# Side-chain requirements of a minibinder against a nuclear transport factor 2 family protein

The starting design was a 63-residue minibinder that laid its second and third helices against a largely helical surface of a nuclear transport factor 2 family protein from Halomonadaceae. All structures and binding effects described here, however plausible, were computed rather than measured.

Target sequence: MEGTVHEKLLETRRQWYAAYIEGNVGQLDHIESDDFVLINEAGLQGKLDQLGNIAEAVAAGQWFARGSRAEDVTLRVLPLDDVVSIYGQGRIAEHDRSRPWLHFSELWCKENGEWRVLTLHFTTASAAA

Starting design: PTPRAFVADVERQARRYGATPSEMAQVRRHGQMLIDGGRLDPAAVVFLEVLVRRVRRRAAARA

Structure prediction before any mutation:
């Protein structure tokens, strides 16, 4: 699973992070698997919990600032039969705000010809890259 | 529709199609935000529409 398949996966992943930064709940619902789970220091969130929390933050004006971007310092793609692991270190860069670096791990699967993200796990990285 | 009318319809559909207690809590939480805000905030509306579609899809799969 190389070459062109990675290109489509990486494009879908870019769309996913753009939707997340924008707070686009509809697009997130489209890209995230029905069984999507987010895990971080605060614990585990299912898909509806994540989407609901995002909707609430957007409504309150407490989501990412305009012009925010996802930045990856390192990125590895590890195909494993019918899933792909993508992991590395990155952050969501915000112009007016210092944001910590994160270690992250994502699992992606192909469902009916479309890439869906199954899990995202991240934790705050130390200053050492 | 008004925020109250929209929320009432979402509640009816979620109950009709067997939303879980957790899903109903999400409906009430975001519904109250719409009612308190006095406007149909797009993010909350889209979220509630997503929730109802998922509940209906699950019910249809069990039928």
């Amino acid at each position: 699973m190389e070459g062109t398949v990675h290109e489509k996966l990486l494009e879908t992943r870019r769309q996913w992070y753009a939707a997340y930064i924008e707070g686009n709940v509809g697009q997130l619902d489209h890209i995230e698997s029905d069984d999507f789970v987010l895990i971080n220091e605060a614990g585990l969130q299912g898909k509806l919990d994540q989407l609901g929390n995002i909707a609430e933050a957007v409504a309150a004006g407490q989501w990412f600032a305009r012009g925010s971007r996802a930045e990856d310092v390192t990125l590895r793609v590890l195909p494993l039969d019918d899933v792909v692991s993508i992991y590395g270190q990155g952050r969501i860069a915000e112009h007016d705000r210092s944001r910590p670096w994160l270690h992250f791990s994502e699992l992606w699967c192909k469902e009916n010809g479309e890439w869906r993200v199954l899990t995202l796990h991240f934790t705050t990285a130390s200053a050492a890259a | 529709p008004t925020p109250r009318a929209f929320v009432a319809d979402v509640e009816r559909q979620a109950r009709r199609y067997g939303a879980t207690p957790s899903e109903m809590a999400q409906v009430r939480r975001h519904g109250q935000m719409l009612i308190d805000g006095g406007r149909l905030d797009p993010a909350a509306v889209v979220f509630l529409e997503v929730l109802v579609r998922r509940v209906r899809r699950r019910a249809a799969a069990r039928a």

At the centre of the interface, binder Phe47 rested on target Leu48, Leu51, Gly52 and Ala55. The rest of helix 3 ran from Ala43, beside target Val58, to Arg54 and Arg57, which paired with target Asp34. Helix 2 supplied a more polar edge, and the connecting loop reached target Ala59. Each step altered the working design, the best variant up to that point, and was judged against it.

## The central patch and its rim

In the first step, alanine 43 to leucine gave a large predicted loss. Ala43, early in helix 3, had fitted against target Ala55 and Val58, and the variant could not be placed reliably. A site suited to a methyl group probably lacked room for leucine.

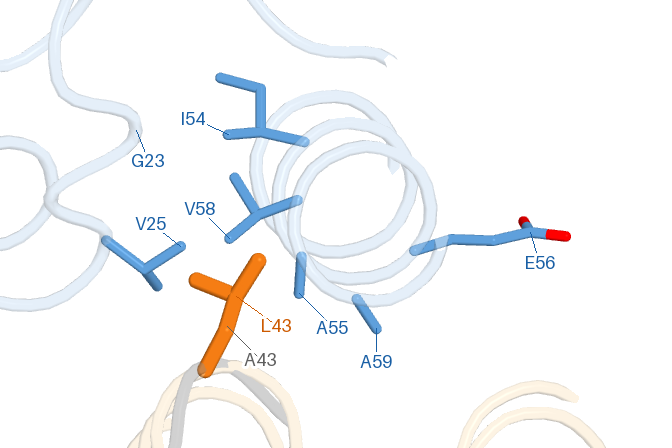
Alanine 43 to leucine, overlaid on the earlier pose near target Ala55 and Val58, with the old side chain gray, the new one orange and target residues blue. Throughout, dashed lines are the polar contacts of just the one model drawn; some don't hold up in repeat predictions, and the text doesn't count them.

Aspartate 41 to tyrosine was predicted to impair binding. The loop aspartate had leaned on target Ala59, whereas the variant had no dependable binding geometry. An aromatic ring may have been too bulky for this turn.

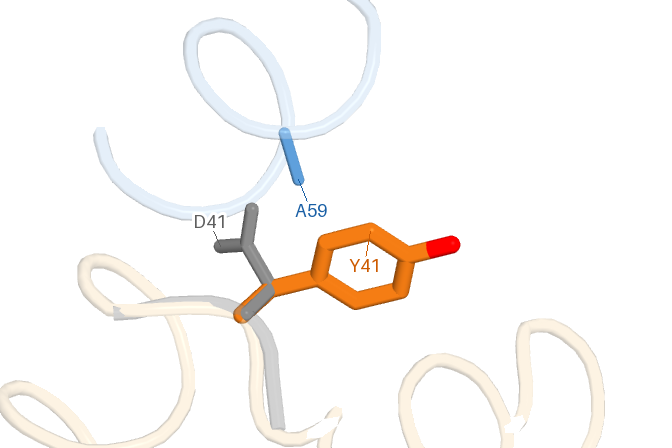
Aspartate 41 to tyrosine, overlaid on the earlier pose beside target Ala59.

With valine 50 to threonine, predicted affinity decreased sharply. Val50, in helix 3, had lain against target Asp29, and the new contacts were uncertain. Because threonine has nearly the shape of valine, the likely cost was the exchange of a methyl group for a polar hydroxyl.

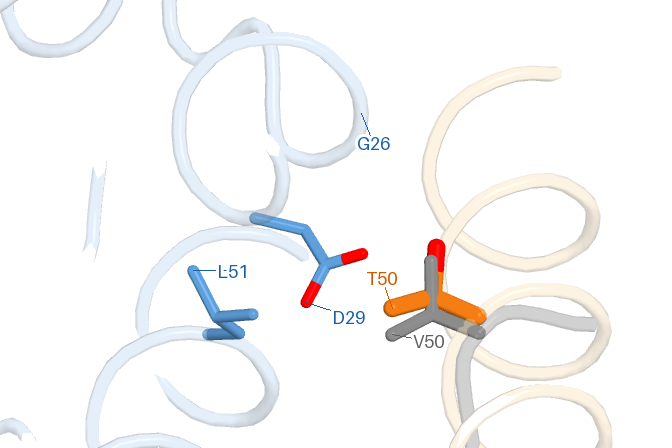
Valine 50 to threonine, with target Gly26, Asp29 and Leu51.

Arginine 39 to isoleucine and phenylalanine 47 to methionine were together predicted to destabilize the complex severely. Arg39, in the loop, had made no lasting target contact, while Phe47 had covered the central patch. No convincing pose emerged. Losing a flat ring over target Gly52 seemed the likelier cause, although neither mutation was tested alone.

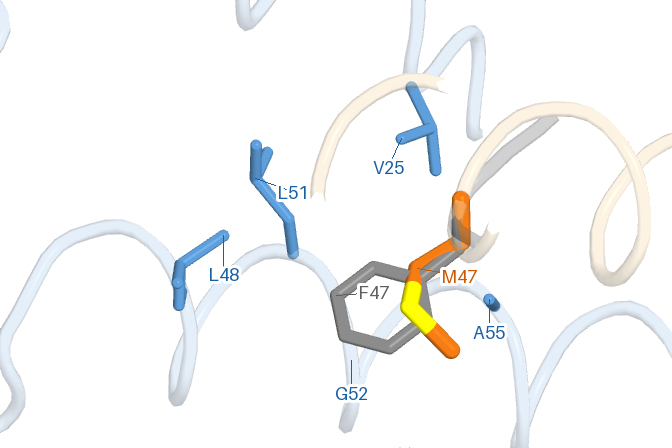
Phenylalanine 47 to methionine, overlaid on the earlier pose against target Leu48, Leu51, Gly52 and Ala55.

The mutation of methionine 33 to histidine led to a predicted loss. Met33, in helix 2, had lain along target Glu56. The variant's position was unresolved, but a shorter, polar ring might have followed that surface less well than a flexible chain.

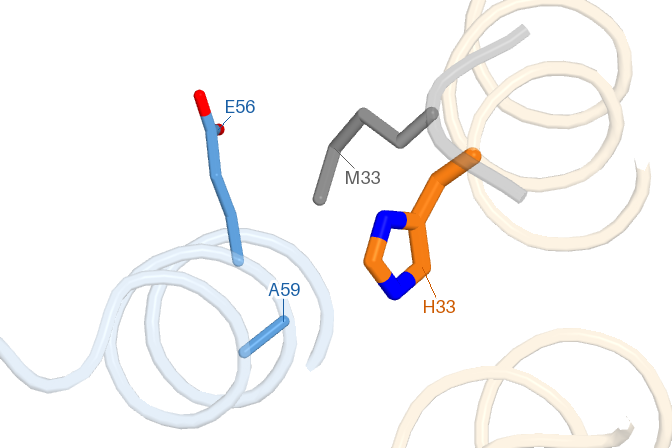
Methionine 33 to histidine, with target Glu56 and Ala59.

Proline 1 to methionine, combined with aspartate 41 to threonine, left predicted affinity essentially unchanged. Position 1 had no persistent target contact in either form, and Thr41 only grazed target Ala59, where aspartate had rested. The loop thus appeared not to need this negative charge. Neither mutation was kept.

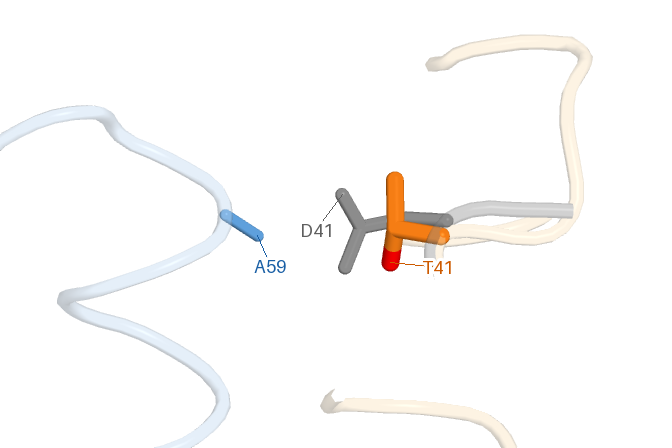
Aspartate 41 to threonine, beside target Ala59.

Valine 50 to arginine was predicted to impair binding greatly. Although valine's neighbour, target Asp29, offered an opposite charge, no trustworthy complex was obtained. As with threonine, the result suggested that this position needed a nonpolar surface.

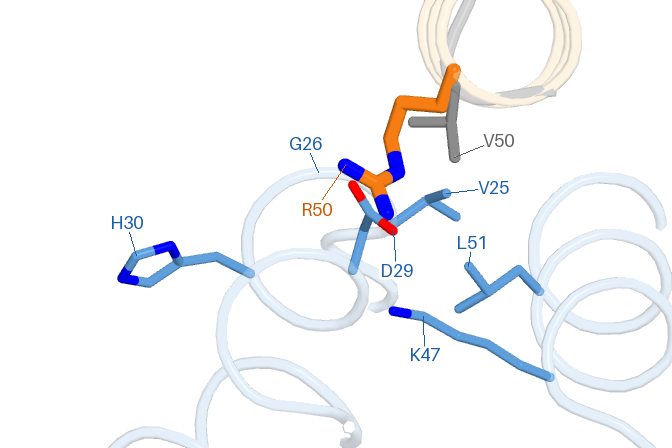
Valine 50 to arginine, overlaid on the earlier pose near target Val25, Asp29, Lys47 and Leu51.

Mutating glutamate 23 to tryptophan produced a large predicted loss. Glu23, near the start of helix 2, had sat against target Leu48. Tryptophan might have seemed a natural partner for leucine, but the variant found no clear orientation, perhaps because the indole was too large.

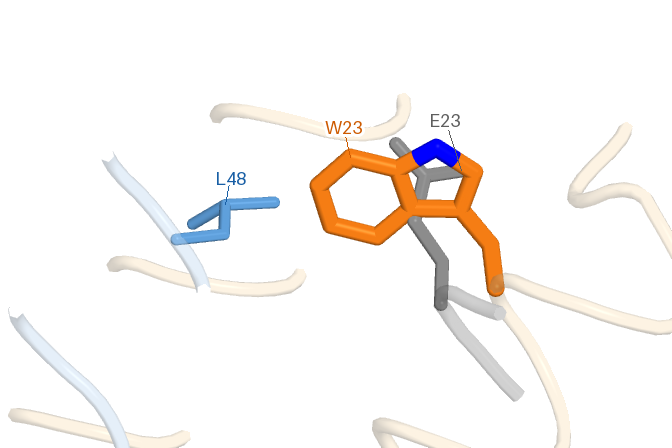
Glutamate 23 to tryptophan, overlaid on the earlier pose beside target Leu48.

Valine 46 to glutamate brought a predicted gain. Val46, in helix 3, had touched target Val25. Glutamate preserved that contact, extended to target Gly26 and formed a hydrogen bond with its backbone, while binder Arg57 came near the like charge of target Lys47. The added contacts may have helped, as may the removal of valine, whose branching suits helices poorly. Glu46 entered the working design.

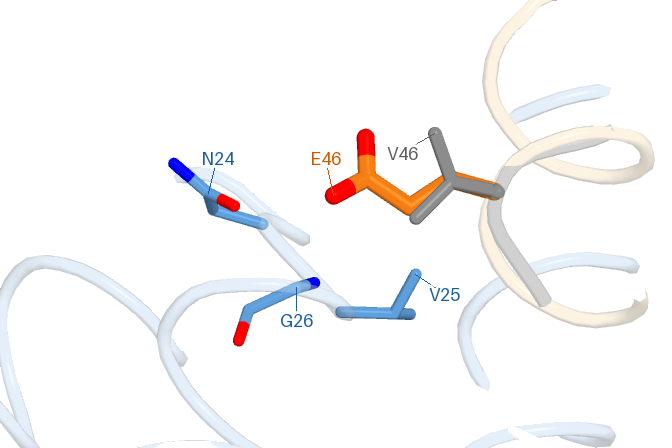
Valine 46 to glutamate, with target Asn24, Val25 and Gly26.

When alanine 43 to phenylalanine was paired with glutamate 46 to asparagine, predicted affinity decreased steeply. Ala43 had met target Ala55 and Val58, and Glu46 target Val25 and Gly26, but their replacements could not be located with confidence. Crowding at position 43 would have matched the leucine result, though asparagine may also have contributed.

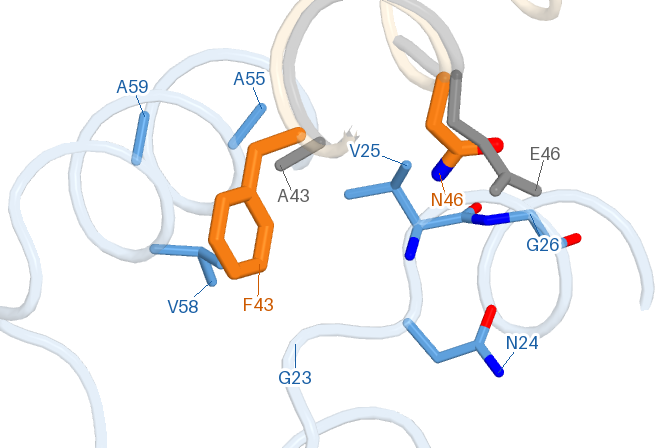
Alanine 43 to phenylalanine and glutamate 46 to asparagine, overlaid on the earlier pose near target Val25, Gly26, Ala55 and Val58.

## Around target Glu56 and Asp34

Arginine 29 to tyrosine was predicted to destabilize the complex strongly. From helix 2, Arg29 had formed a salt bridge with target Glu56 and a hydrogen bond with target Asn53. The variant's arrangement was uncertain, but tyrosine could not have supplied the positive charge, which plausibly explained the loss.

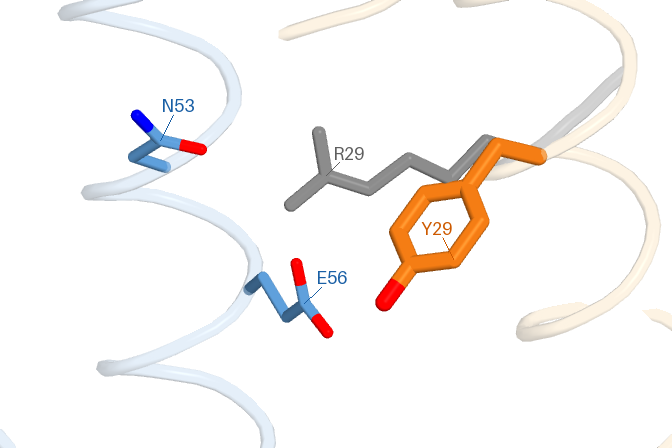
Arginine 29 to tyrosine, overlaid on the earlier pose near target Asn53 and Glu56.

Arginine 54 to glutamate made little difference to predicted binding. Arg54, in helix 3, had donated a hydrogen bond to the backbone of target Asp34, whereas glutamate sat near that residue's like charge and against target Leu48. Binder Arg53 now paired with target Asp34, perhaps compensating, and replaced Arg57 as a neighbour of target Lys47. Binder Gln26 and Asp41 lost their contacts with target Asp49 and Ala59, respectively. The working design retained Arg54.

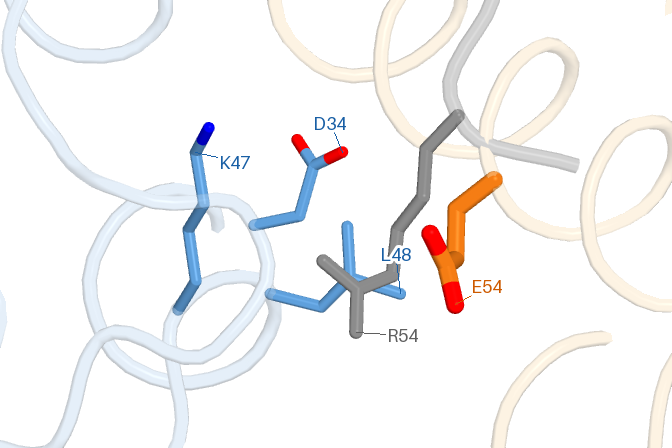
Arginine 54 to glutamate, with target Asp34, Lys47 and Leu48.

For methionine 33 to tyrosine, predicted affinity decreased. The ring settled on target Ala59 instead of Glu56, and binder Asp41 lost its own contact with that alanine. Together with the histidine variant, this suggested that position 33 was better served by a flexible chain than a ring.

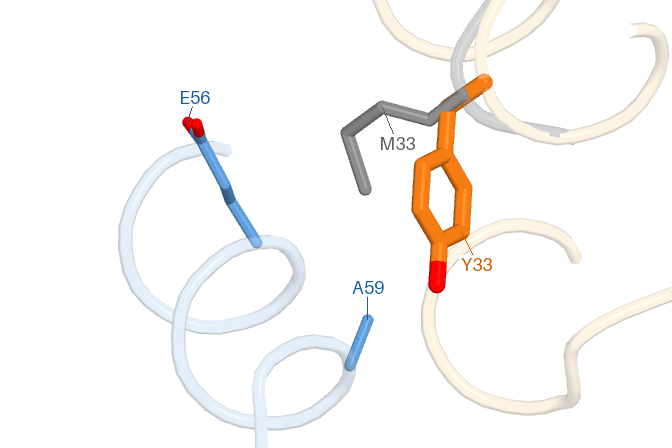
Methionine 33 to tyrosine, with target Glu56 and Ala59.

Histidine 30 to alanine and arginine 57 to histidine jointly caused a large predicted loss. Binder His30 had nestled against target Gly52 and hydrogen-bonded to its backbone. Arg57, though near target Lys47, had formed salt bridges with target Asp29 and Asp34. With polar anchors removed from both helices, the variant lacked a reliable pose, and either removal could have been responsible.

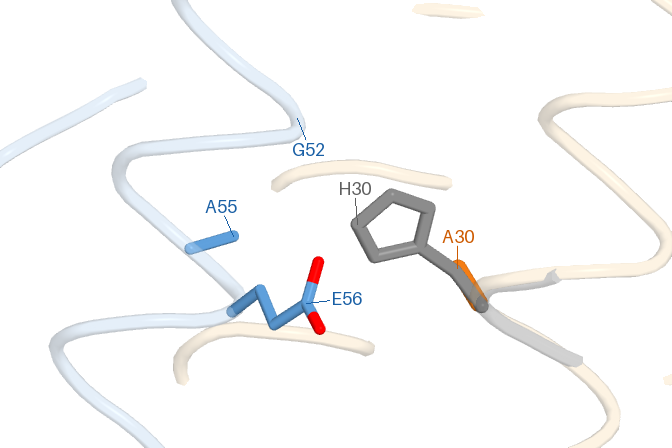
Histidine 30 to alanine, with target Gly52, Ala55 and Glu56.

## Target Val25 and the helix from Leu48 to Ala59

Valine 50 to isoleucine was predicted to improve binding. Isoleucine maintained the contact with target Asp29 and also reached target Val25. Elsewhere, binder Glu46 lost its hydrogen bond to target Gly26, and Arg57 no longer lay near target Lys47. Given the threonine and arginine results, a little more nonpolar surface seemed to be what this site favored. Ile50 was carried forward.

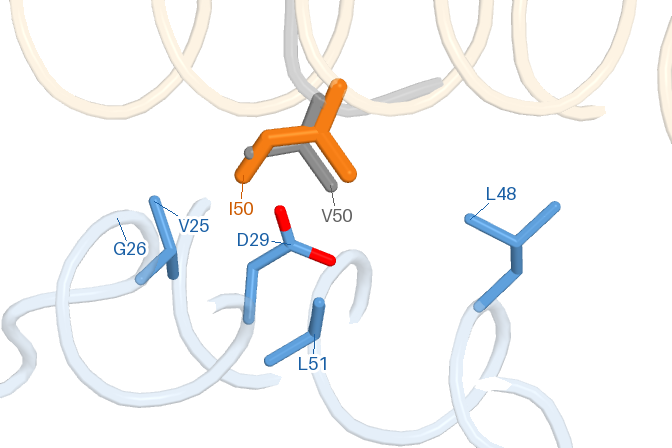
Valine 50 to isoleucine, with target Val25, Asp29, Leu48 and Leu51.

Glutamine 26 to histidine and glutamate 46 to alanine were together predicted to stabilize the complex. In helix 2, His26 kept glutamine's hydrogen bond to target Asp49 and added packing against target Leu48 and Asp49. Ala46 gave up target Gly26 and only brushed Val25, while binder Arg29 lost its hydrogen bond to target Asn53. The ring's packing or alanine's preference for helices could have explained the gain, but the two were not separated. The contacts of Glu46 appeared dispensable in this setting, and both mutations joined the working design.

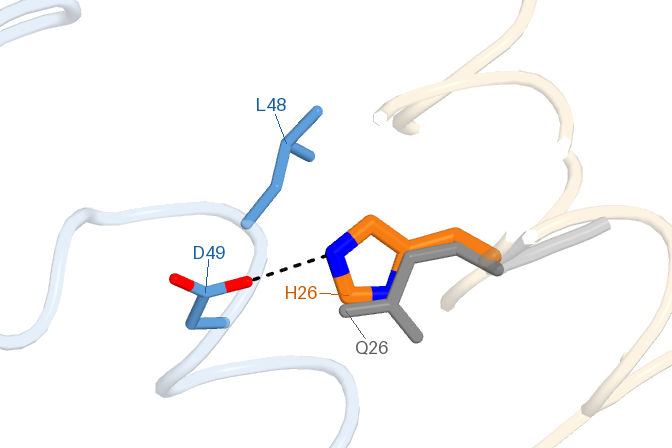
Glutamine 26 to histidine, with target Leu48 and Asp49.

Arginine 29 to histidine, made alongside arginine 54 to tryptophan, was predicted to impair binding severely. Arg29 had paired with target Glu56, while Arg54, close to target Lys47, had touched target Leu48 and hydrogen-bonded to the Asp34 backbone. The variant's placement remained doubtful. Since position 54 had tolerated glutamate, the missing salt bridge was a plausible cause, but so was tryptophan's bulk.

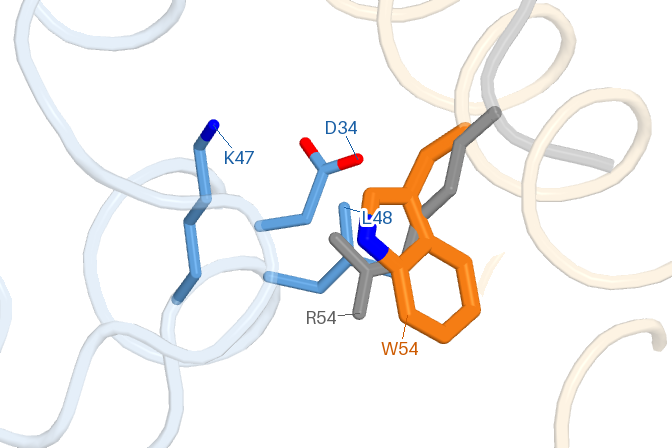
Arginine 54 to tryptophan, overlaid on the earlier pose near target Asp34, Lys47 and Leu48.

After alanine 44 was mutated to isoleucine, predicted affinity increased. Ala44, in helix 3, had scarcely reached target Ala55, whereas isoleucine lay against both target Ala55 and Ala59. Unlike neighbouring position 43, this site apparently had space for a larger hydrophobic group. Ile44 was retained.

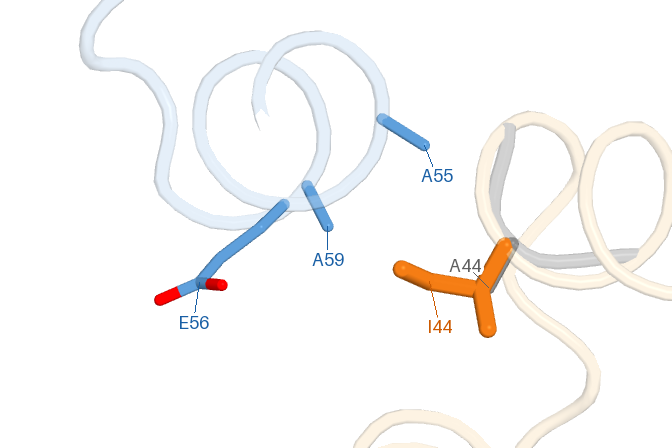
Alanine 44 to isoleucine, with target Ala55, Glu56 and Ala59.

Arginine 29 to asparagine and histidine 30 to asparagine together resulted in a large predicted loss. Asn29 had no lasting contact in place of the salt bridge to target Glu56, and Asn30 merely skimmed target Gly52, without histidine's hydrogen bond. Binder Glu23 also parted from target Leu48. Both asparagines were probably too short, although their separate effects were unknown.

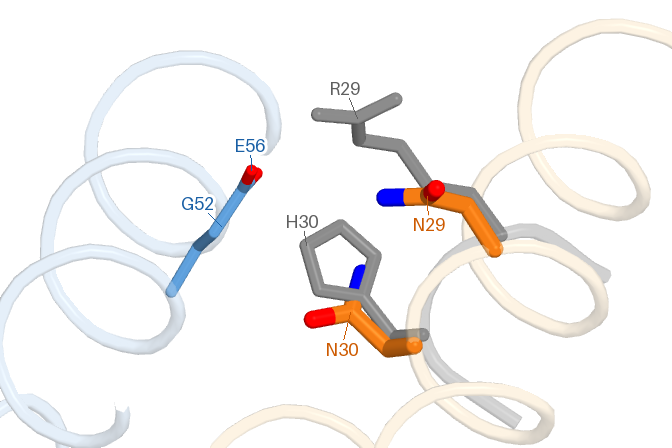
Arginine 29 to asparagine and histidine 30 to asparagine, with target Gly52 and Glu56.

## The interface as a whole

The best design differed from the start at His26, Ile44, Ala46 and Ile50. It showed a large predicted gain, and its interface was modelled with confidence.

Final design: PTPRAFVADVERQARRYGATPSEMAHVRRHGQMLIDGGRLDPAIVAFLEILVRRVRRRAAARA

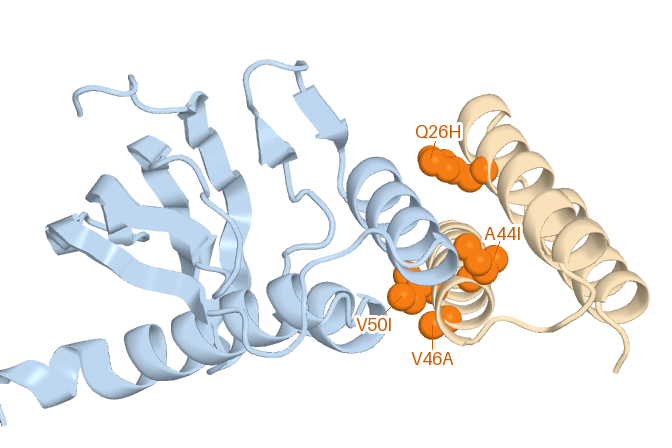
The final complex, with the target pale blue, the binder pale orange and the side chains that differ from the start as orange spheres.

The predictions favored a hydrophobic face on binder helix 3, with Phe47 over the central patch and Leu51 against target Leu48. Around them, they favored a small residue at position 43, a larger aliphatic one at 44 against target Ala55 and Ala59, and isoleucine at 50 against target Val25, Asp29 and Leu51. Position 46 accepted glutamate or alanine.

Along the edges, the favored binder placed the hydrogen-bonding rings of His26 and His30 at target Asp49 and Gly52, the long, positive Arg29 and flexible Met33 at target Glu56, and arginines near target Asp34. The predictions argued against bulky residues at binder positions 23, 41 and 43, rings at 29 and 33, and polar or charged groups at 50. They also discouraged replacing His30, Phe47 or Arg57, though that evidence came only from paired mutations.